# Binding a loop surface on pyridoxal phosphate homeostasis protein

An isoleucine offers its branched, hydrophobic side chain from a loop of bacterial pyridoxal phosphate homeostasis protein, our target. Against it lies a helical minibinder of 64 residues. All structures and effects on binding described here come from computational prediction, not from experiment.

Target sequence: MSVADNLARIKETIGNRPVKLIAVTKSAKPAQIEEAYSSGVTEFGESRVQDVLAKMKVLPPPVVNNSKWHFIGHLQTNKVKQAIGKFALIHSVDSLRLAQEISKVATSRELIQPVLLQVKVMEDADKTGFTPDELRAQFAQIKNLPGLTIEGLMTITPLTEDKQVWQKCFDGLRDLRDELEKTFDVNLRELSMGMSTDWQDAIKCGATMVRIGSAIFKE

Starting binder: SVSRALYRQAFFLIRQYRRGGNPRALRREYEALAAGLSPRDRRRFERLYRRLMRQLRRNRRRRQ

Co-folded model of the target and the binder:
């Protein structure tokens, strides 16, 4: 199946639901990214700062400049200076320290960096993210940092085939988002959750962004 | 530094605007912050606020 064929199927399944498809390009060749763009995709997700910078050099300028680039992988604090100004949204803010570094760099460059806060909803030693309790305790401090705007939350589900675990994870993120909105009187519209294996279940639980890679680019 | 302080003042208003704050209250806050600045710092603050507001509005349009 071509990239275009895969996208047509995914878009048909999404239908009219208000969900943003983020095409994850970590394993995509430049020609496949161009095919996705020609098929109407303007939201791309990358996990490594150096990889996205390299792709931006070889892709046609319209593809780079007319698209929103999302950072969805682990962002080391020493890579923040390279990332700020390159991404429409950083999904993977997983600690107060990282939020503070983003704030510092964005402030010094007189920019606003939109972010999502990454939450480890389920106990999983292999995933990064705020625990729900850490985020409850630290949200006021993060909310008050200059230079960034918190647009919502992000999570990565545990590696499992158990749909009940997926649903608990997705429901948990949505419920935490709702709680934080009420507690702090803020608008946290975005729920970035759901990937190639579970994105349809994530949509049913209120995902506003899904991050799909292999289901698009594996031919 | 003065530059960082001006950014923080401008960003405070950006955050209140993003929350859907009352336009009259936001204008009063803007005027109060500007009035406490030297003429040079006021001009810098005003340019900075306009630039950040344009960025915020562009971000919202692309998202919608």
């Amino acid at each position: 199946m071509s990239v275009a064929d895969n996208l047509a199927r995914i878009k048909e399944t999404i239908g009219n639901r208000p969900v943003k498809l983020i095409a994850v390009t970590k394993s995509a060749k430049p020609a496949q990214i161009e095919e996705a763009y020609s098929s109407g995709v303007t939201e791309f997700g990358e996990s490594r700062v150096q990889d996205v910078l390299a792709k931006m050099k070889v892709l046609p300028p319209p593809v780079v400049n007319n698209s929103k680039w999302h950072f969805i992988g682990h962002l080391q604090t020493n890579k923040v200076k390279q990332a700020i100004g390159k991404f429409a949204l950083i999904h993977s803010v997983d600690s107060l320290r990282l939020a503070q570094e983003i704030s510092k760099v964005a402030t010094s460059r007189e920019l606003i960096q939109p972010v999502l806060l990454q939450v480890k909803v389920m106990e999983d030693a292999d995933k990064t993210g705020f625990t729900p309790d850490e985020l409850r305790a630290q949200f006021a401090q993060i909310k008050n940092l200059p230079g960034l705007t918190i647009e919502g939350l992000m999570t990565i589900t545990p590696l499992t085939e158990d749909k009940q675990v997926w649903q608990k994870c997705f429901d948990g993120l949505r419920d935490l988002r709702d709680e934080l909105e009420k507690t702090f009187d803020v608008n946290l519209r975005e729920l970035s959750m759901g990937m190639s294996t579970d994105w349809q279940d994530a949509i049913k639980c209120g995902a506003t962004m899904v991050r799909i890679g292999s289901a698009i680019f594996k031919e | 530094s003065v530059s960082r302080a001006l950014y923080r003042q401008a960003f405070f208003l950006i955050r209140q605007y993003r929350r859907g704050g009352n336009p009259r209250a936001l204008r009063r806050e803007y005027e109060a912050l500007a009035a406490g600045l030297s003429p040079r710092d006021r001009r810098r603050f005003e340019r900075l606020y306009r630039r950040l507001m344009r960025q915020l509005r562009r971000n919202r349009r692309r998202r919608q």

That isoleucine is target I112, initially touched by F11 from binder helix 1 and by L52 and Q55 from helix 3. Nearby, target E110 and E151 pair with binder arginines. Each variant is built on, and compared with, the incumbent, meaning the best design so far.

## The two contact helices

We begin with L48->H/R51->S/R62->W, all in helix 3. L48 rests against target E110, R51 holds that glutamate by a salt bridge and a backbone hydrogen bond, and R62 meets target K68. Should the binder carry these replacements, its predicted affinity will fall steeply. No reliable bound arrangement emerges. Serine has neither arginine's charge nor its reach, a plausible cause, though the three effects cannot be separated.

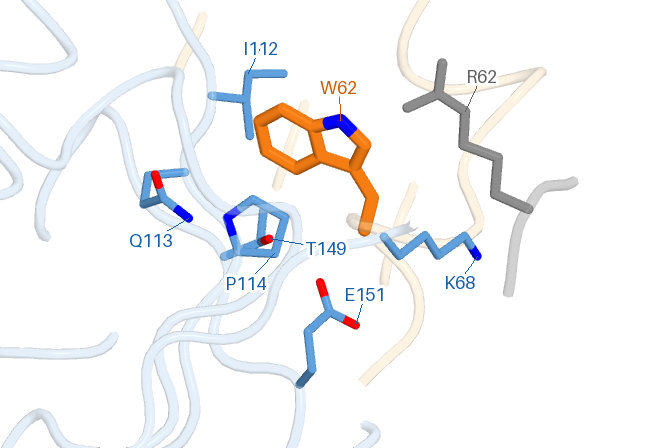
R62->W overlaid on the earlier pose near target K68, I112 and E151, with the old side chain gray, the new one orange and target residues blue. These views use one predicted model apiece and draw its polar contacts as dashes; only those that persist from model to model count as bonds in the text.

In helix 1, I14->L/R18->K alters an isoleucine that grazes target I112 and an arginine that touches target T149, hydrogen-bonds to the I150 backbone and pairs with E151. The computed outcome is a large loss of binding. K18 keeps only the salt bridge and L14 has no lasting contact; binder R15 also releases target N144, while R19 gains target D185. Charge alone may be insufficient at position 18, where arginine's broad guanidinium can serve several partners.

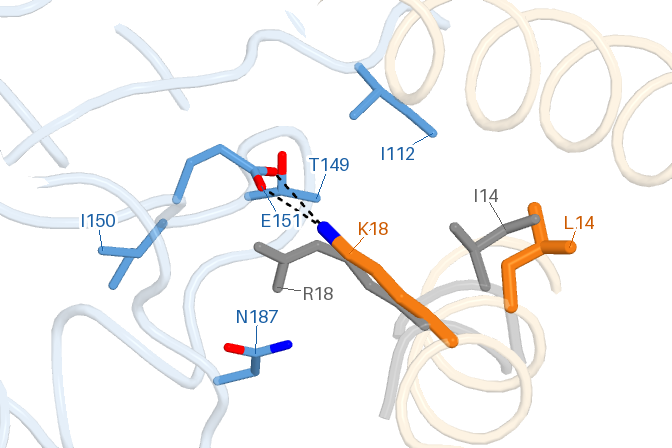
R18->K and I14->L beside target I112, T149, I150 and E151.

L52->Y/R62->K changes a helix 3 leucine lying against target L111 and I112, together with the arginine at target K68. This variant's modelled grip loosens greatly, and its placement becomes uncertain. Tyrosine may be too bulky for the leucine's space, but the lysine could also contribute.

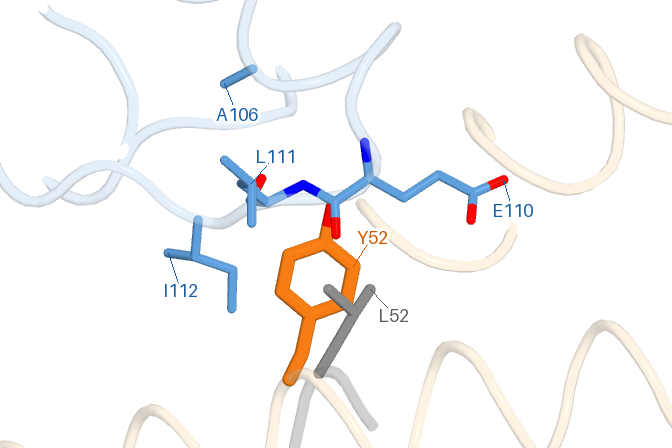
L52->Y overlaid on the earlier pose, with target E110, L111 and I112.

A5->R/E46->K/L56->Y involves little of the interface: A5 in helix 1 and E46 in helix 3 have no steady partner, and L56 only brushes target I112. Set against the incumbent, the variant is predicted to be a stronger binder, and it takes over. The new residues are just as peripheral, while binder R18 loses target T149 and R44 loses its bridge to target E110. The contacts do not explain the gain.

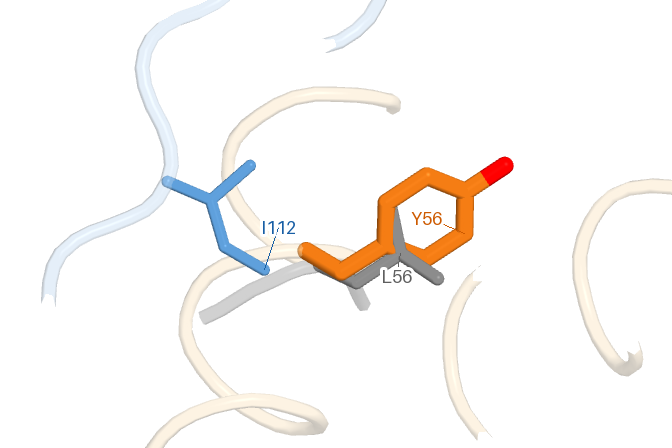
L56->Y next to target I112.

## The aromatic face of helix 1

Now consider Y7->Q/R19->D/N59->M. Binder Y7 lies across target T107, E110 and G147 and hydrogen-bonds to the L111 backbone. R19 sits near the like-charged target K143, and N59, in helix 3, touches target P114. With these replacements, affinity is expected to fall sharply. D19 forms a salt bridge with K143 and M59 adds target I112, but Q7 reaches only E110. The binder shifts, drawing its F11 off I112. Losing the tyrosine's broad footprint probably outweighs the improved charge pairing.

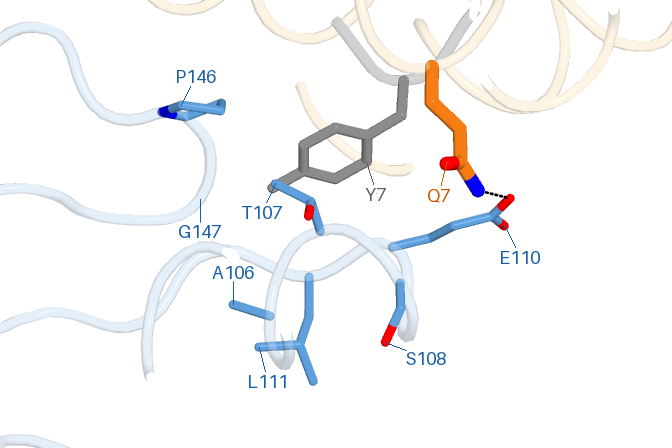
Y7->Q among target T107, E110, L111 and G147.

Y7->H/R15->Y/Q55->E/R62->Y revisits that tyrosine. In the incumbent, R15 and Q55 hydrogen-bond to the target backbone at L145 and I112 respectively, while R62 makes only glancing contacts. The predicted outcome is a severe loss of binding, with no dependable pose. Histidine is shorter than tyrosine, and charged glutamate cannot donate a hydrogen bond as glutamine does, so several backbone contacts may fail together.

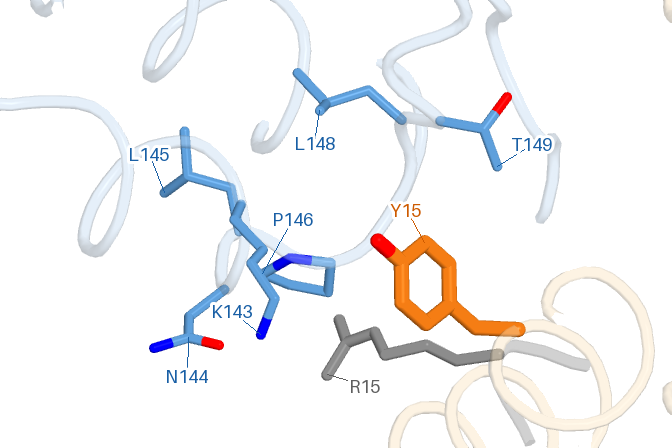
R15->Y overlaid on the earlier pose near target N144, L145 and P146.

R4->L/F11->L/R15->Q/R58->D includes the phenylalanine that spans target I112, P146, G147 and T149, and again the arginine bonded to target L145. R4 skims target T107, and R58 has no regular partner. The computed grip loosens markedly. L11 retains only I112 and P146, Q15 disengages, and binder Y7 loses G147, although some contacts form elsewhere. The smaller side chains seem unable to cover this target loop.

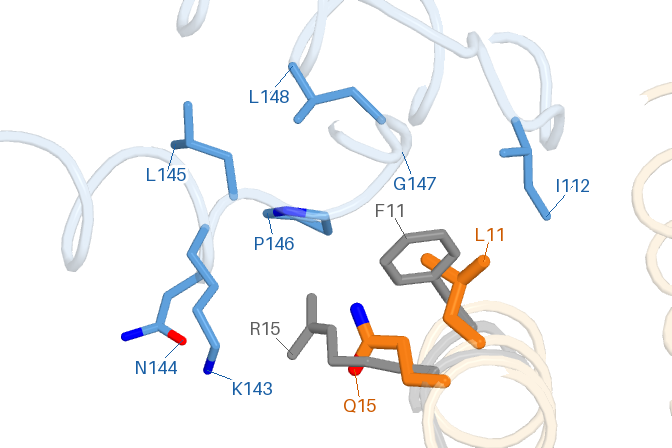
F11->L and R15->Q facing target I112, L145, P146 and G147.

## Helix 3 and the tail

In R8->L/L52->K/R61->E/R62->H, the substantial existing contacts are those of L52 with target L111 and I112, and of the R61 backbone with target K68. R8 and R62 touch only lightly. Compared with the incumbent, this is a far weaker binder in the model, without a trustworthy pose. One likely cost is placing lysine's charge against hydrophobic side chains.

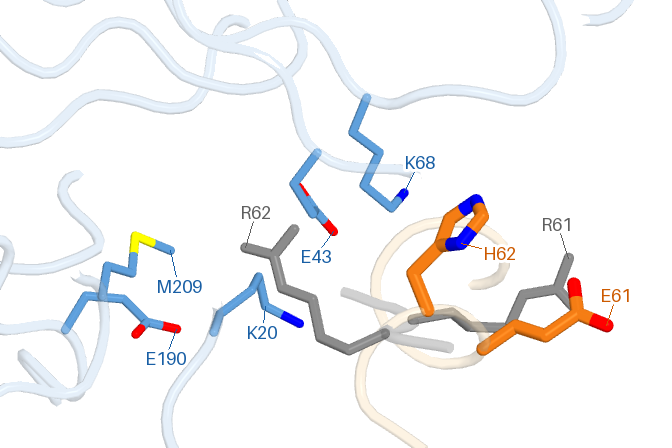
R62->H and R61->E overlaid on the earlier pose near target K20, E43 and K68.

L48->Y/R61->Q/Q64->T replaces the leucine on target E110, the arginine whose backbone meets target K68, and the free terminal residue. Should the binder carry all three, its predicted affinity will drop a long way. No convincing complex forms. Since R61 bonds through its backbone and Q64 lacks a partner, suspicion falls on the bulkier ring at 48, without proof.

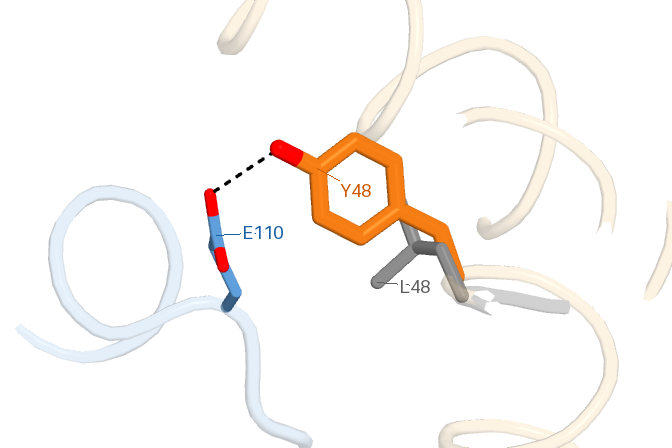
L48->Y beside target E110.

Next comes I14->V/G21->M/Y56->I/N59->Q. Binder I14 now rests on target I112, which Y56 just grazes; G21 lies in a loop without target contact, and N59 meets target P114. The modelled outcome is a loss of binding. V14 and I56 both touch I112, Q59 stays on P114, and target T149 passes from binder F11 to R18. These modest rearrangements offer no clear explanation.

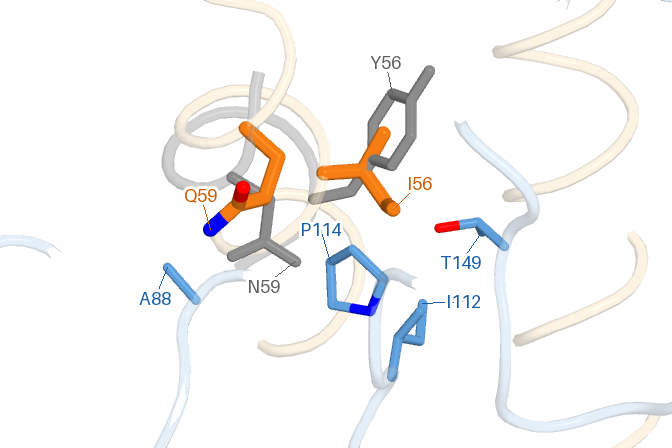
N59->Q and Y56->I with target I112, P114 and T149.

N59->Q/R63->L lengthens the same amide beside target P114 and replaces a helix 3 arginine with no steady contact. The predicted grip tightens, and this variant becomes the incumbent. Q59 adds a hydrogen bond to the target I112 backbone, and L63 lies against target E151. Binder R60 now pairs with E151 and the R62 backbone bonds to target K20, though Q55 loses its packing against I112. The helix end appears better seated. Because Q59 also occurs in the preceding variant, any benefit from it may depend on the accompanying replacements.

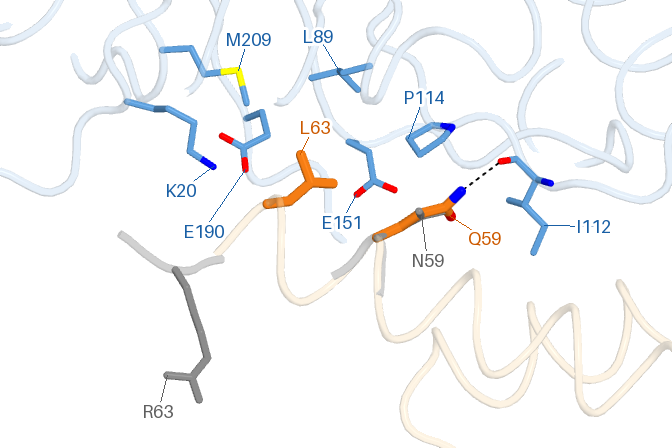
R63->L and N59->Q near target I112, P114 and E151, with the old binder overlaid on the new pose.

## Around the two glutamates and I112

F11->M/R18->N/Q64->D changes the ring spanning target I112 and the P146 loop, the arginine holding target I150 and E151, and a tail residue brushing target K20. Set against the incumbent, the variant is computed to bind much more weakly, and it cannot be placed with confidence. Methionine lacks the flat ring and asparagine lacks the charge and length; either deficit could be responsible.

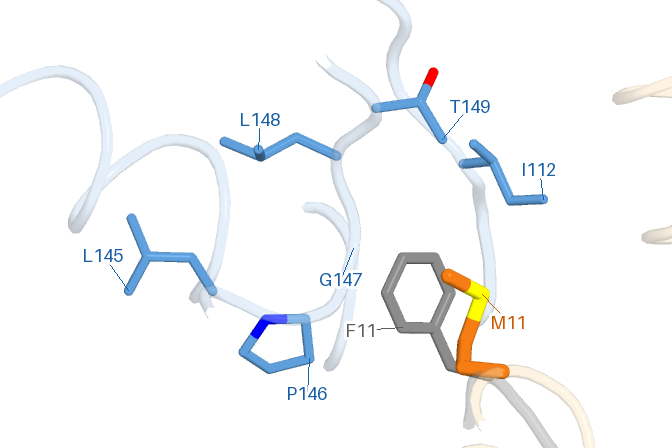
F11->M among target I112, P146, G147 and T149.

F11->S/R18->Y alters the same two helix 1 contacts. If the binder carries this pair, its expected affinity will fall heavily. S11 touches only target I112. Y18 spreads over target I112, P114, T149 and E151, but without the salt bridge or backbone hydrogen bond, and the binder shifts. A ring at 18 apparently cannot make up for losing both original side chains.

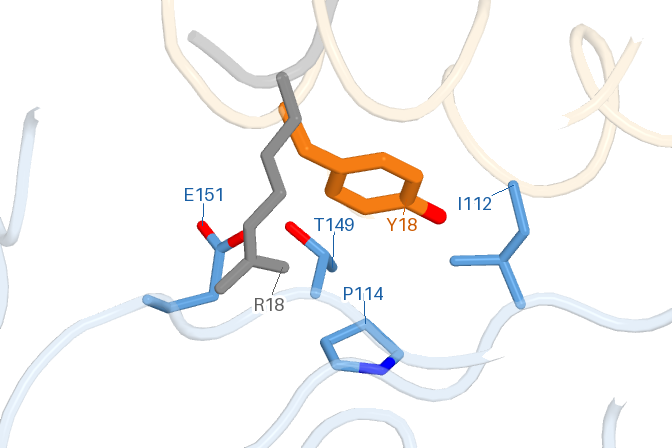
R18->Y against target I112, P114, T149 and E151, with the old binder overlaid on the new pose.

R51->Y/R60->K concerns two salt bridges from helix 3, R51 to target E110 and R60 to target E151. The predicted outcome is a major loss of binding, leaving the pose unresolved. Lysine preserves a positive charge whereas tyrosine does not, so position 51 is the likelier cause, consistent with the earlier variant containing S51.

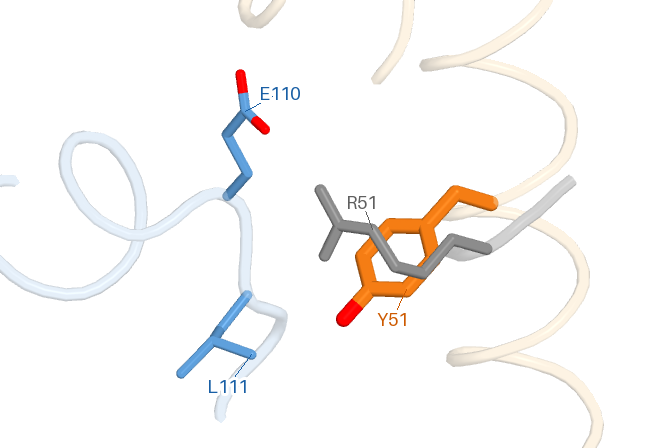
R51->Y beside target E110 and L111.

A32->R/L37->F/Q55->L/R62->A combines two noncontacting positions, in helix 2 and a loop, with two in helix 3. Q55 touches target L111 and bonds to the I112 backbone; R62 rests on target K68 and bonds through its own backbone to target K20. The modelled grip tightens, and all four replacements are kept. L55 gives up the hydrogen bond but lies against both L111 and I112, and binder Q59 gains packing on I112 as I14 loses it. A62 preserves both contacts, suggesting that they need no arginine. A better hydrophobic match at 55 is a reasonable, though unisolated, explanation.

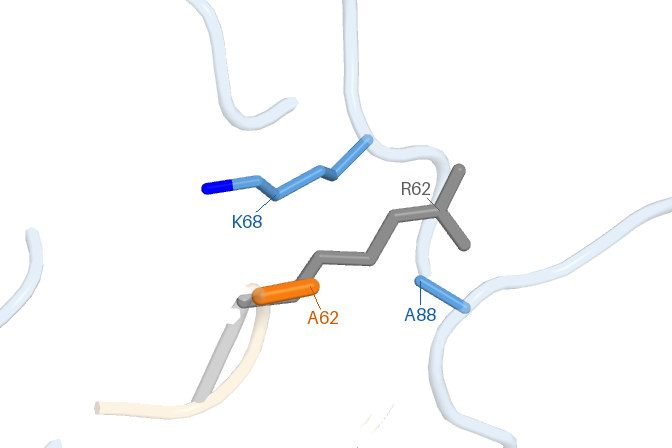
R62->A near target K68 and A88.

## The interface as a whole

The best design carries A5->R/A32->R/L37->F/E46->K/Q55->L/L56->Y/N59->Q/R62->A/R63->L. It is predicted to bind far better than the starting binder, through a confidently modelled interface.

Final binder: SVSRRLYRQAFFLIRQYRRGGNPRALRREYERLAAGFSPRDRRRFKRLYRRLMRLYRRQRRALQ

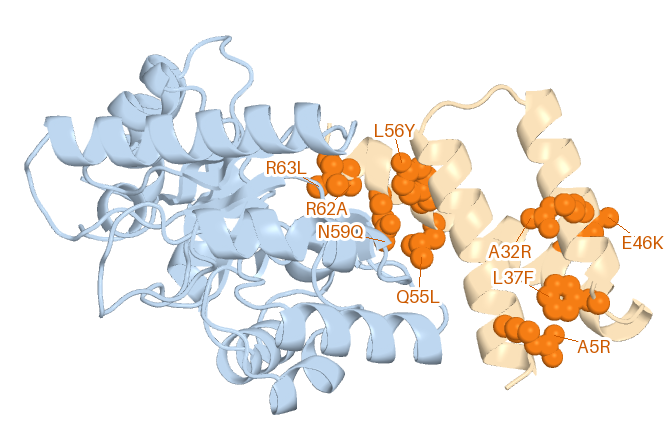
The final complex, with the target pale blue, the binder pale orange and side chains that differ from the start as orange spheres.

Every variant contains several replacements, so preferences at single positions remain inferences. On binder helix 1, the predictions favor aromatic Y7 and F11, covering the target loops around I112 and G147. They also favor arginine at 15 and 18, long enough to hydrogen-bond to the target backbone and, from 18, to pair with target E151.

On helix 3, they favor leucines at 48, 52 and 55 along target E110 to I112, glutamine at 59 to reach the I112 backbone, and arginines at 51 and 60 opposite the two target glutamates. Alanine suffices at 62, and leucine at 63 fits against target L89 and E151, while the binder's terminal backbone bonds to target K20.

The predictions argue against shrinking the helix 1 aromatics, exchanging the arginines at 15, 18 or 51, or putting a bulky ring at 48 or 52 or a charge at 52.